The target is ATP synthase subunit delta from Myxococcia, or possibly one domain of it: MKSASVRVARRYARAVAQLCEAGNDGALVRATLDAVVAAMQGVPDALPYLANPTVPIADRRQVVTSVLDACNAQGTARNLVLLLLDKGRIAALPTVHREFNALLDLKTGRVEGSVAAAAALGEPALARLQALLGRMVGKQVLLTSSVDPDLIGGLVVRIGNTVYDASVANQLARLRQTLTAA

The starting design is a 72-residue minibinder: GDDERRRRLERRREALELIYQLLTAIAERPFRRAIKNADDDGDDSDDAFRELRRQLVRILRIFSRAVKAILR

Co-folded model of the target and the binder:
């Protein structure tokens, strides 16, 4: 029962995440669902009431729309909650929320790293490097920079346990240029 | 009959109590923030009170609309 319920919740979460890609509004949807779920879980009788089919749908819908209005819920977040109610799956809302947040964390996760260079990197160069690495790893990359005078014409970047050593590539390129120019 | 009317009133009361509890839970976070900012001397306290007042009026309007819809 629980694993089948989680599977259904994952389908809803994936559909919402796809809509958020098109709209670039995943952060807004997450914040809205955080508030709605927190309210409903903070009132222990709320989800059982909303999931109870013997309660008239008009009454359940009024409860849900009042919460959505108070949370200023609009668009995708509002539509998801109302869809779950109308399909008799409102009890799955907390699970859909958790699965959606997990999907967002995978896509918009941040990684920290460091870069060492022979001379101080300017703010524009650091920003360009962060953007390039972000495209390579599929996450937002935040770098702290340091100066290592022993580096000759290169960069060493560390992101987590992974080291990107551009100084080796630069040394090979310089050696090739030196041999060709001579 | 009278039993059906009593049951309808009981269901309506339950819905309104639940709405009240949910709206109170939603409003509690901005209220605590406004009190904390008022304790921290500064210009931010006036903006926090103005925002709290605006949110409370909005919550009361939502509750009033819910009462009208349920009692209809």
């Amino acid at each position: 029962m629980k694993s089948a319920s989680v599977r259904v919740a994952r389908r809803y979460a994936r559909a919402v995440a796809q809509l958020c890609e098109a709209g670039n509004d995943g952060a807004l949807v997450r914040a809205t669902l955080d508030a709605v779920v927190a309210a409903m879980q903070g009132v222990p009788d709320a989800l059982p009431y909303l999931a109870n089919p013997t309660v008239p749908i008009a009454d359940r819908r009024q409860v849900v729309t009042s919460v959505l209005d108070a949370c200023n819920a609009q668009g995708t977040a509002r539509n998801l909650v109302l869809l779950l109610l109308d399909k008799g799956r409102i009890a799955a809302l907390p699970t859909v929320h958790r699965e959606f947040n997990a999907l967002l964390d995978l896509k918009t996760g941040r990684v920290e790293g460091s870069v060492a260079a022979a001379a101080a990197l300017g703010e524009p160069a650091l920003a360009r490097l962060q953007a390039l690495l972000g495209r390579m790893v599929g996450k937002q990359v935040l770098l702290t920079s340091s100066v290592d005078p022993d580096l000759i014409g290169g960069l060493v970047v560390r992101i987590g346990n992974t080291v990107y050593d551009a100084s080796v590539a630069n040394q090979l390129a310089r050696l090739r240029q030196t041999l060709t120019a001579a | 009959g009278d039993d059906e009317r009593r049951r309808r009133l009981e269901r309506r009361r339950e819905a309104l109590e639940l709405i009240y509890q949910l709206l109170t839970a939603i409003a509690e976070r901005p209220f605590r923030r406004a009190i904390k900012n008022a304790d921290d001397d500064g210009d931010d306290s006036d903006d926090a009170f103005r925002e709290l007042r605006r949110q409370l009026v909005r919550i009361l309007r939502i509750f009033s609309r819910a009462v009208k819809a349920i009692l209809r």

The site lies on two largely helical stretches of the target, D34 to Y49 and P56 to N72. It combines nonpolar residues, including A39, V43, A46, V63, V67 and A70, with the polar Y49, Q62 and S66 and the acidic D45, D59 and D69. The binder has two helices and at first cannot be placed reliably on the target. Each step modifies the best design so far, called the template. All structures, and all judgements of whether binding improves, worsens or holds, are computed rather than measured.

## Step 1: L18F

L18, on binder helix 1, has no assignable contacts when it is replaced by phenylalanine. Predicted affinity falls. The variant also lacks a reliable placement, so contacts cannot explain the result.

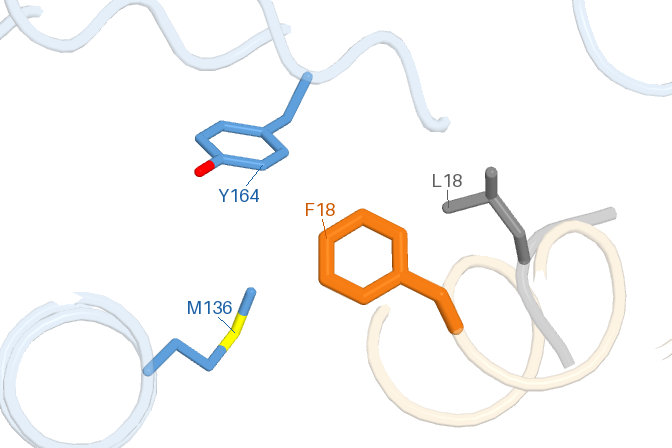
L18F near target M136 and Y164, with the old binder overlaid on the new pose, the old side chain gray, the new one orange and target residues blue. The close-ups each come from a single predicted structure, whose polar contacts are dashed; the text follows the consensus of the predictions, so the two can differ.

## Step 2: R65L

Leucine replaces R65 on binder helix 2, whose partners are likewise unknown. Predicted affinity is essentially unchanged. The binding mode stays uncertain, and the starting design remains the template.

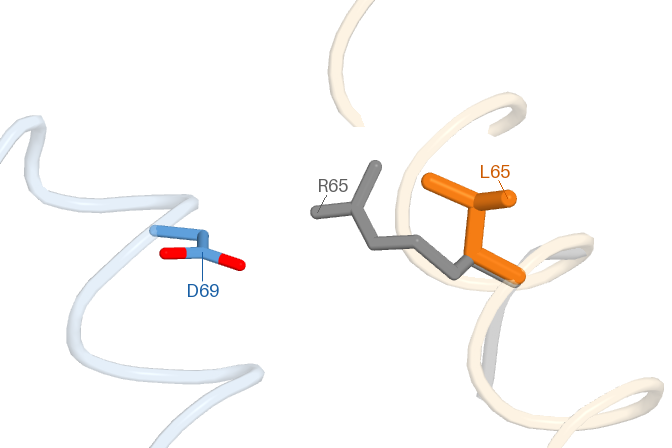
R65L, shown with target D69.

## Step 3: E14R

This substitution reverses the charge of E14, a helix 1 residue with no defined contacts. The result is a predicted gain, and the variant becomes the template. The binder now adopts a credible pose, in which R14 forms a salt bridge with target D45 and lies against target Y49. Arginine probably suits both partners, offering a positive charge to a carboxylate that would repel glutamate and a long side chain to the aromatic ring.

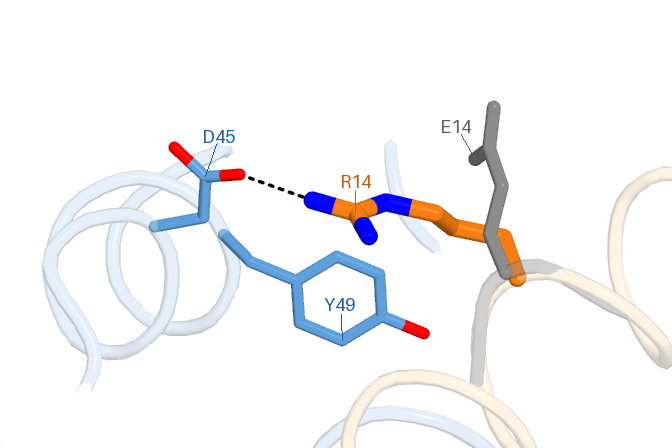
E14R, shown with target D45 and Y49.

## Step 4: R29L

Binder R29, which only grazes target A38, becomes leucine. Predicted affinity decreases, so arginine stays. L29 makes marginal contact with target A35 and A38. Elsewhere on helix 1, L22 gains target A39 while L18 loses target V63, suggesting an unfavorable shift in how the helix sits.

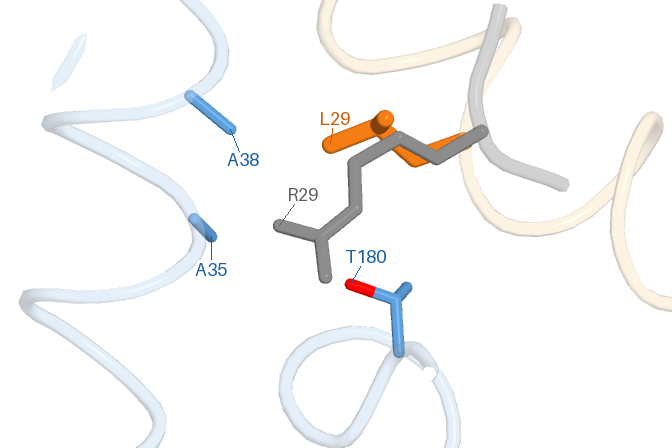
R29L with target A35, A38 and T180, the old binder overlaid on the new pose.

## Step 5: K36S

Serine replaces K36, a helix 1 residue with no persistent target contact. Predicted affinity holds about level, and the substitution is not kept. S36 also has no stable partner. Binder L22 and R58 gain packing against target A39 and N72, respectively, so added contacts need not bring a predicted gain.

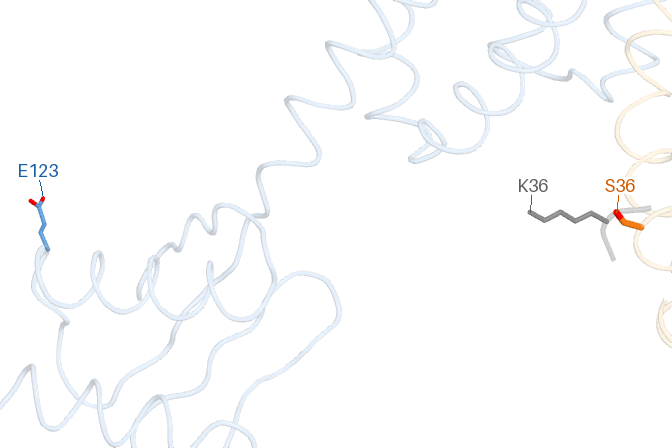
K36S, shown with target E123.

## Step 6: L23I + R58L

In the template, L23 brushes target S66 and A70, while R58 on helix 2 hydrogen-bonds to the backbone of target D69 and A70 and rests against A70. The double variant is expected to be a weaker binder and is discarded. Its pose is no longer well defined. Leucine cannot supply arginine's side-chain hydrogen bonds, a plausible cause, although the effect of L23I cannot be separated.

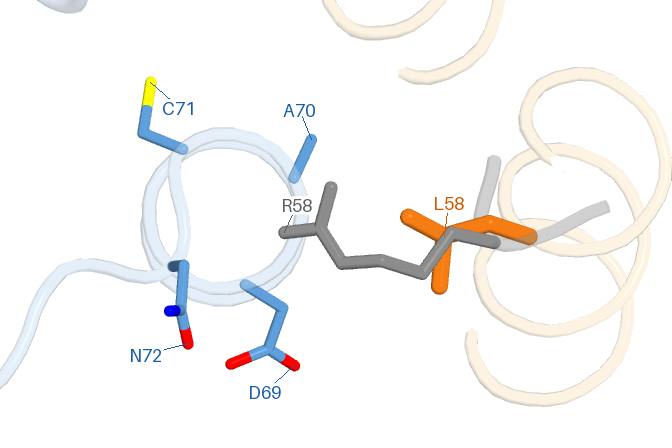
R58L, shown with target D69, A70, C71 and N72.

## Step 7: I70T

I70, near the end of binder helix 2, packs against target Q62 and is changed to threonine. A predicted loss follows, and the template stands. The variant cannot be placed with confidence. The smaller, more polar threonine probably provides too little of the nonpolar surface that isoleucine lays against the glutamine.

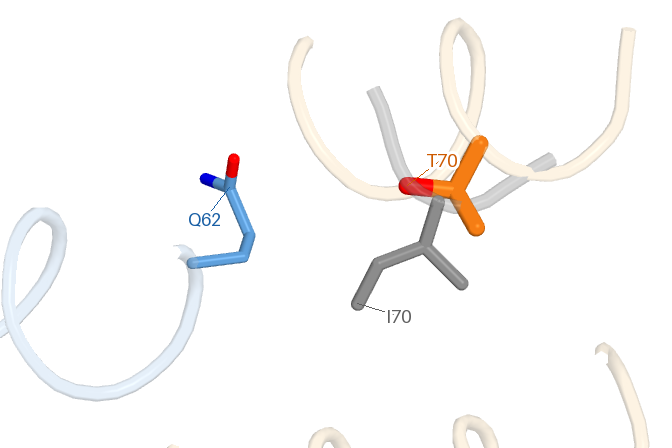
I70T with target Q62, the variant overlaid on the earlier design's pose.

## Step 8: I62F

Phenylalanine replaces binder I62, which sits against target S66, D69 and A70. Predicted affinity falls sharply, and isoleucine is retained. No dependable pose remains. Small residues such as serine and alanine let helices approach closely, so there may be no room here for a rigid aromatic ring.

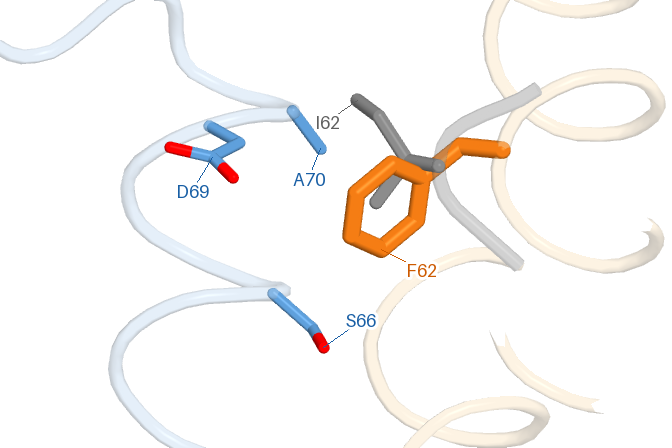
I62F, shown with target S66, D69 and A70.

## Step 9: D40A

Binder D40, on helix 1, has no lasting contact with the target and becomes alanine. Predicted affinity increases, and D40A joins E14R in the template. The alanine does not engage the target either, though binder L22 now meets target A39. The benefit may be indirect, since alanine favors a helix more than aspartate does, but the contacts do not settle this.

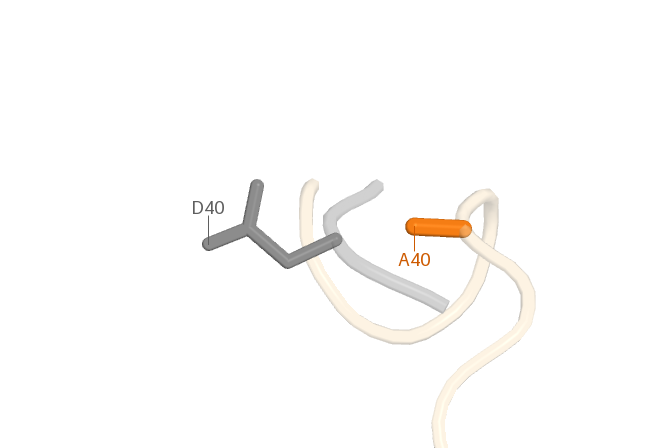
D40A, with the old binder overlaid on the new pose and no target residue near enough to draw.

## Step 10: L18F

L18F is now applied to a template in which L18 nestles among target A46, Y49 and V63. The predicted loss is large, and the variant is dropped. The binder loses its defined placement, probably because a pocket that accommodates leucine is too tight for phenylalanine. The direction agrees with step 1.

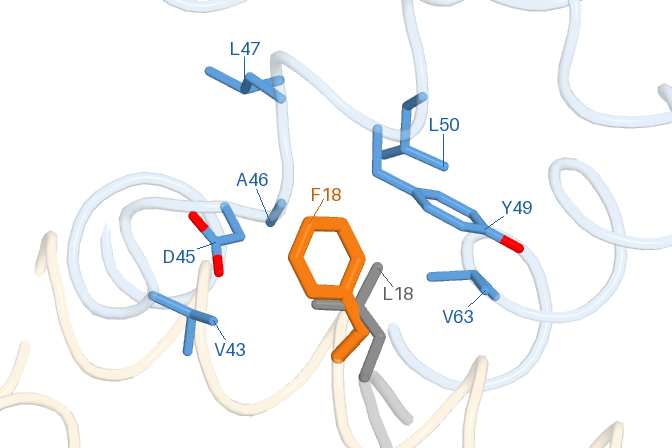
L18F with target residues including V43, A46, Y49 and V63, the variant overlaid on the earlier design's pose.

## Step 11: R65F

Binder R65, which now forms a salt bridge with target D69, is replaced by phenylalanine. Predicted affinity decreases, leaving the template as it is. F65 only skims target Q62, and binder A69 loses its contact with that residue. The ring seems to return little for the lost ion pair. R65L may have been neutral in step 2 because that template had no settled interface to disrupt.

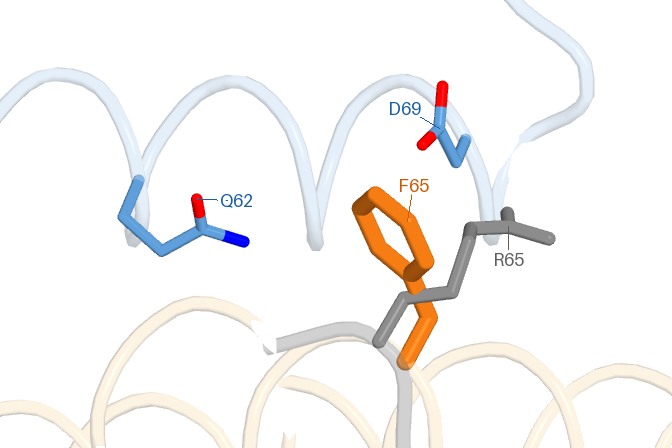
R65F, shown with target Q62 and D69.

## Step 12: R14M

Methionine takes the place of binder R14, the partner of target D45 and Y49. This variant is expected to be a weaker binder and is set aside. M14 holds no stable contact, although binder L18 gains target D45 and binder I59 gains target A70. Together with step 3, this suggests that arginine contributes through its positive charge, beyond merely removing an unfavorable glutamate.

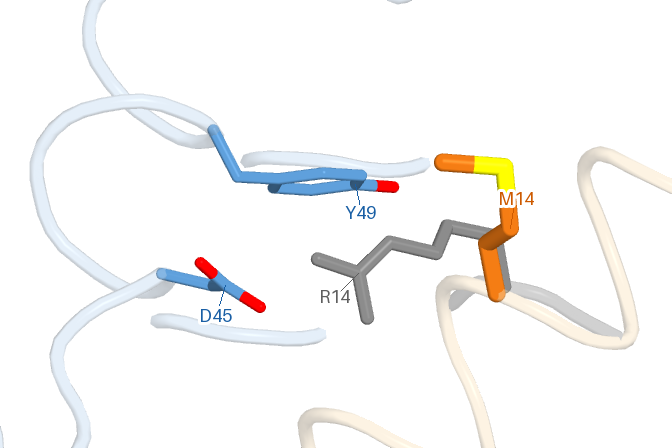
R14M, shown with target D45 and Y49.

## Step 13: A15S

Binder A15, in faint contact with target Y49, D59 and V63, becomes serine. Predicted affinity falls, so alanine is kept. The loss comes despite a new hydrogen bond from S15 to target Y49 and new packing of binder L18 against target D45. Stripping water from a hydroxyl may cost more here than the hydrogen bond repays, and serine also favors a helix less than alanine.

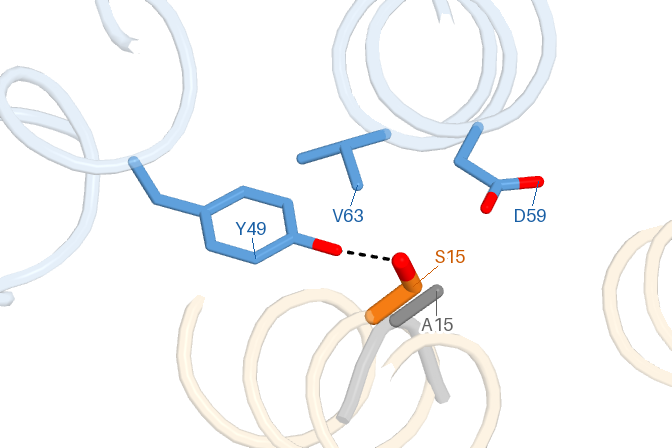
A15S, shown with target Y49, D59 and V63.

## Step 14: A15S + R65K

The same substitution at the lightly engaged A15 is combined with lysine in place of binder R65, the salt-bridge partner of target D69. The pair gives a large predicted loss and is rejected. S15 again hydrogen-bonds to target Y49, but K65 scarcely reaches D69, and binder L18 loses target A46 and V63. Since A15S alone costs less, the shorter lysine appears to add to the damage in this background, even though it conserves the charge.

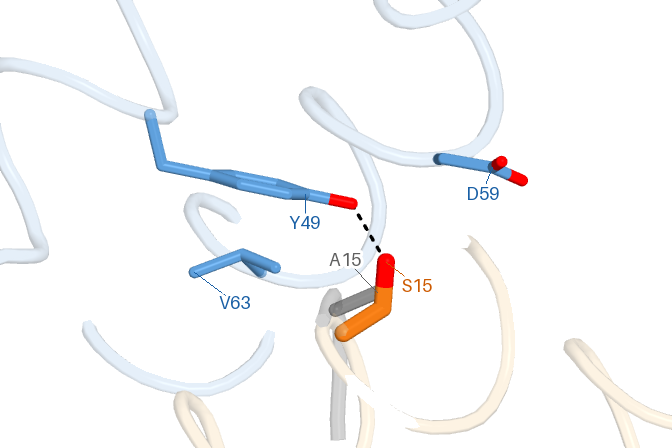
A15S with target Y49, D59 and V63, the old binder overlaid on the new pose.

## Step 15: Q21R + A25K

Both positions lie on helix 1 by target V43, which Q21 packs against and A25 hardly reaches. Predicted affinity rises, and both substitutions enter the template. R21 keeps V43 and adds a salt bridge with target D45, while K25 lies along target G42 and V43. Binder A15 gains target D59, and binder L22 loses target A39. Long basic side chains plausibly suit this nonpolar patch beside an acid, but neither substitution is tested alone.

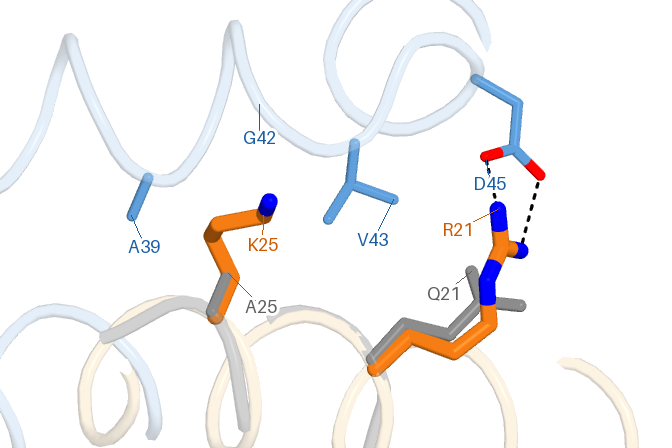
Q21R + A25K, shown with target A39, G42, V43 and D45.

## Step 16: P30F

P30, within binder helix 1 and without a regular target partner, becomes phenylalanine. The variant is expected to be a stronger binder and is carried forward. F30 touches target A70 and N72 only lightly, but other contacts rearrange. Binder L22 and K25 gain target A39, and binder R29 gains target A35, whereas binder A15, K25 and R65 lose target D59, V43 and D69, respectively. Proline interrupts helical hydrogen bonding, so its removal may matter more than the added ring.

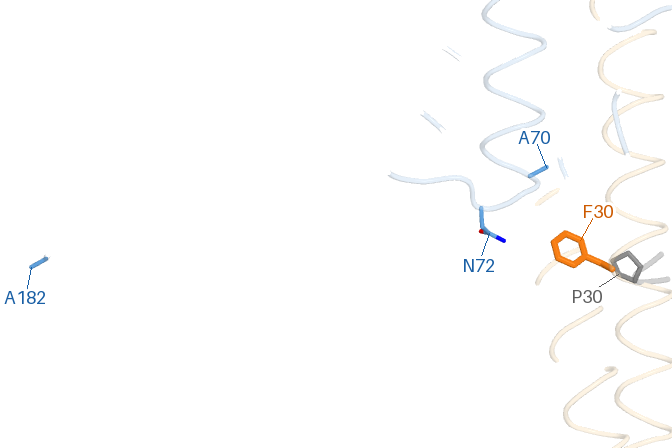
P30F, shown with target A70, N72 and A182.

## Step 17: R11E + L18I

Binder R11 rests on target P56, and binder L18 contacts target A46, Y49 and V63. Changing both brings a predicted gain, and the pair is kept. E11 retains P56, although its negative charge lies close to that of target D59. I18 preserves leucine's partners and adds target D45, and binder A15 regains D59. Isoleucine may fit the pocket well enough to outweigh the repulsion, without the bulk of phenylalanine, but the credit cannot be divided between the substitutions.

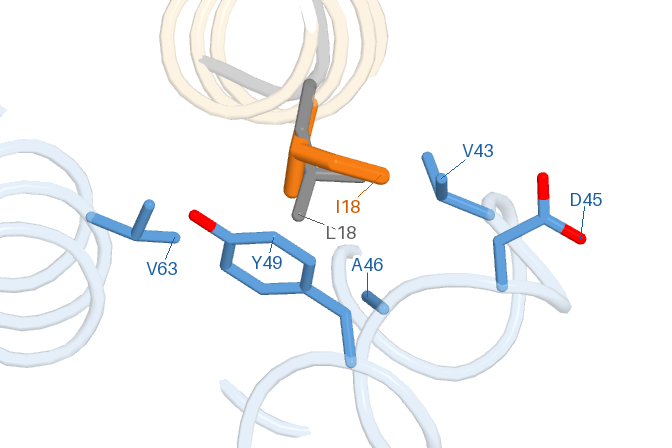
L18I, shown with target V43, D45, A46, Y49 and V63.

## The resulting design

The best design carries R11E + E14R + L18I + Q21R + A25K + P30F + D40A: GDDERRRRLEERRRALEIIYRLLTKIAERFFRRAIKNADADGDDSDDAFRELRRQLVRILRIFSRAVKAILR

It is expected to be a far stronger binder than the starting design, and its interface is modelled with confidence.

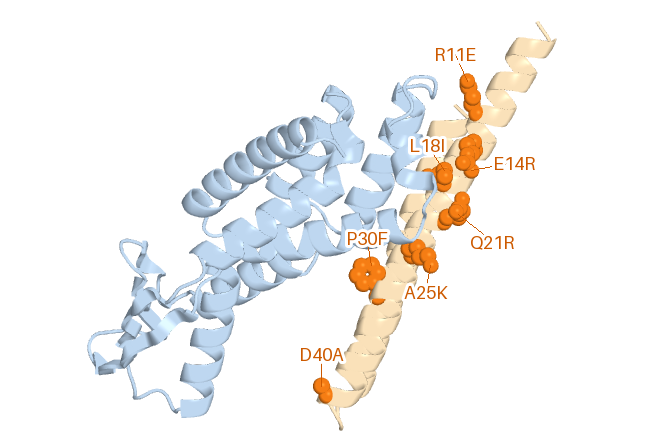
The final complex, with the target pale blue, the binder pale orange and side chains that differ from the start as orange spheres.

## What the target favors

The predictions favor an aliphatic core on the binder. On helix 1, I18, I19, L22 and I26 cover the target surface around A39, V43, A46, Y49, V63 and V67. On helix 2, I62 meets target S66, D69 and A70, while binder A66, A69 and I70 gather around target Q62. Among the residues compared, binder position 18 does best with isoleucine or leucine, positions 62 and 70 with isoleucine, and position 15 with alanine.

Around this core, the predictions favor long basic side chains. The clearest case is binder R14, which pairs with target D45, as does binder R21. Binder K25 covers target A39 and G42, binder R58 hydrogen-bonds to the target backbone at D69 and A70 and to N72, and the untested binder R8 pairs with target D59. Arginine is also preferred at binder position 65 while it reaches D69, though that bridge is absent from the final model. Outside the core, replacing P30 and D40 with better helix formers appears to help.

The changes to avoid, by these predictions, are phenylalanine at binder positions 18 and 62, small hydroxyl side chains at 15 and 70, and the replacement of arginines that already engage the target.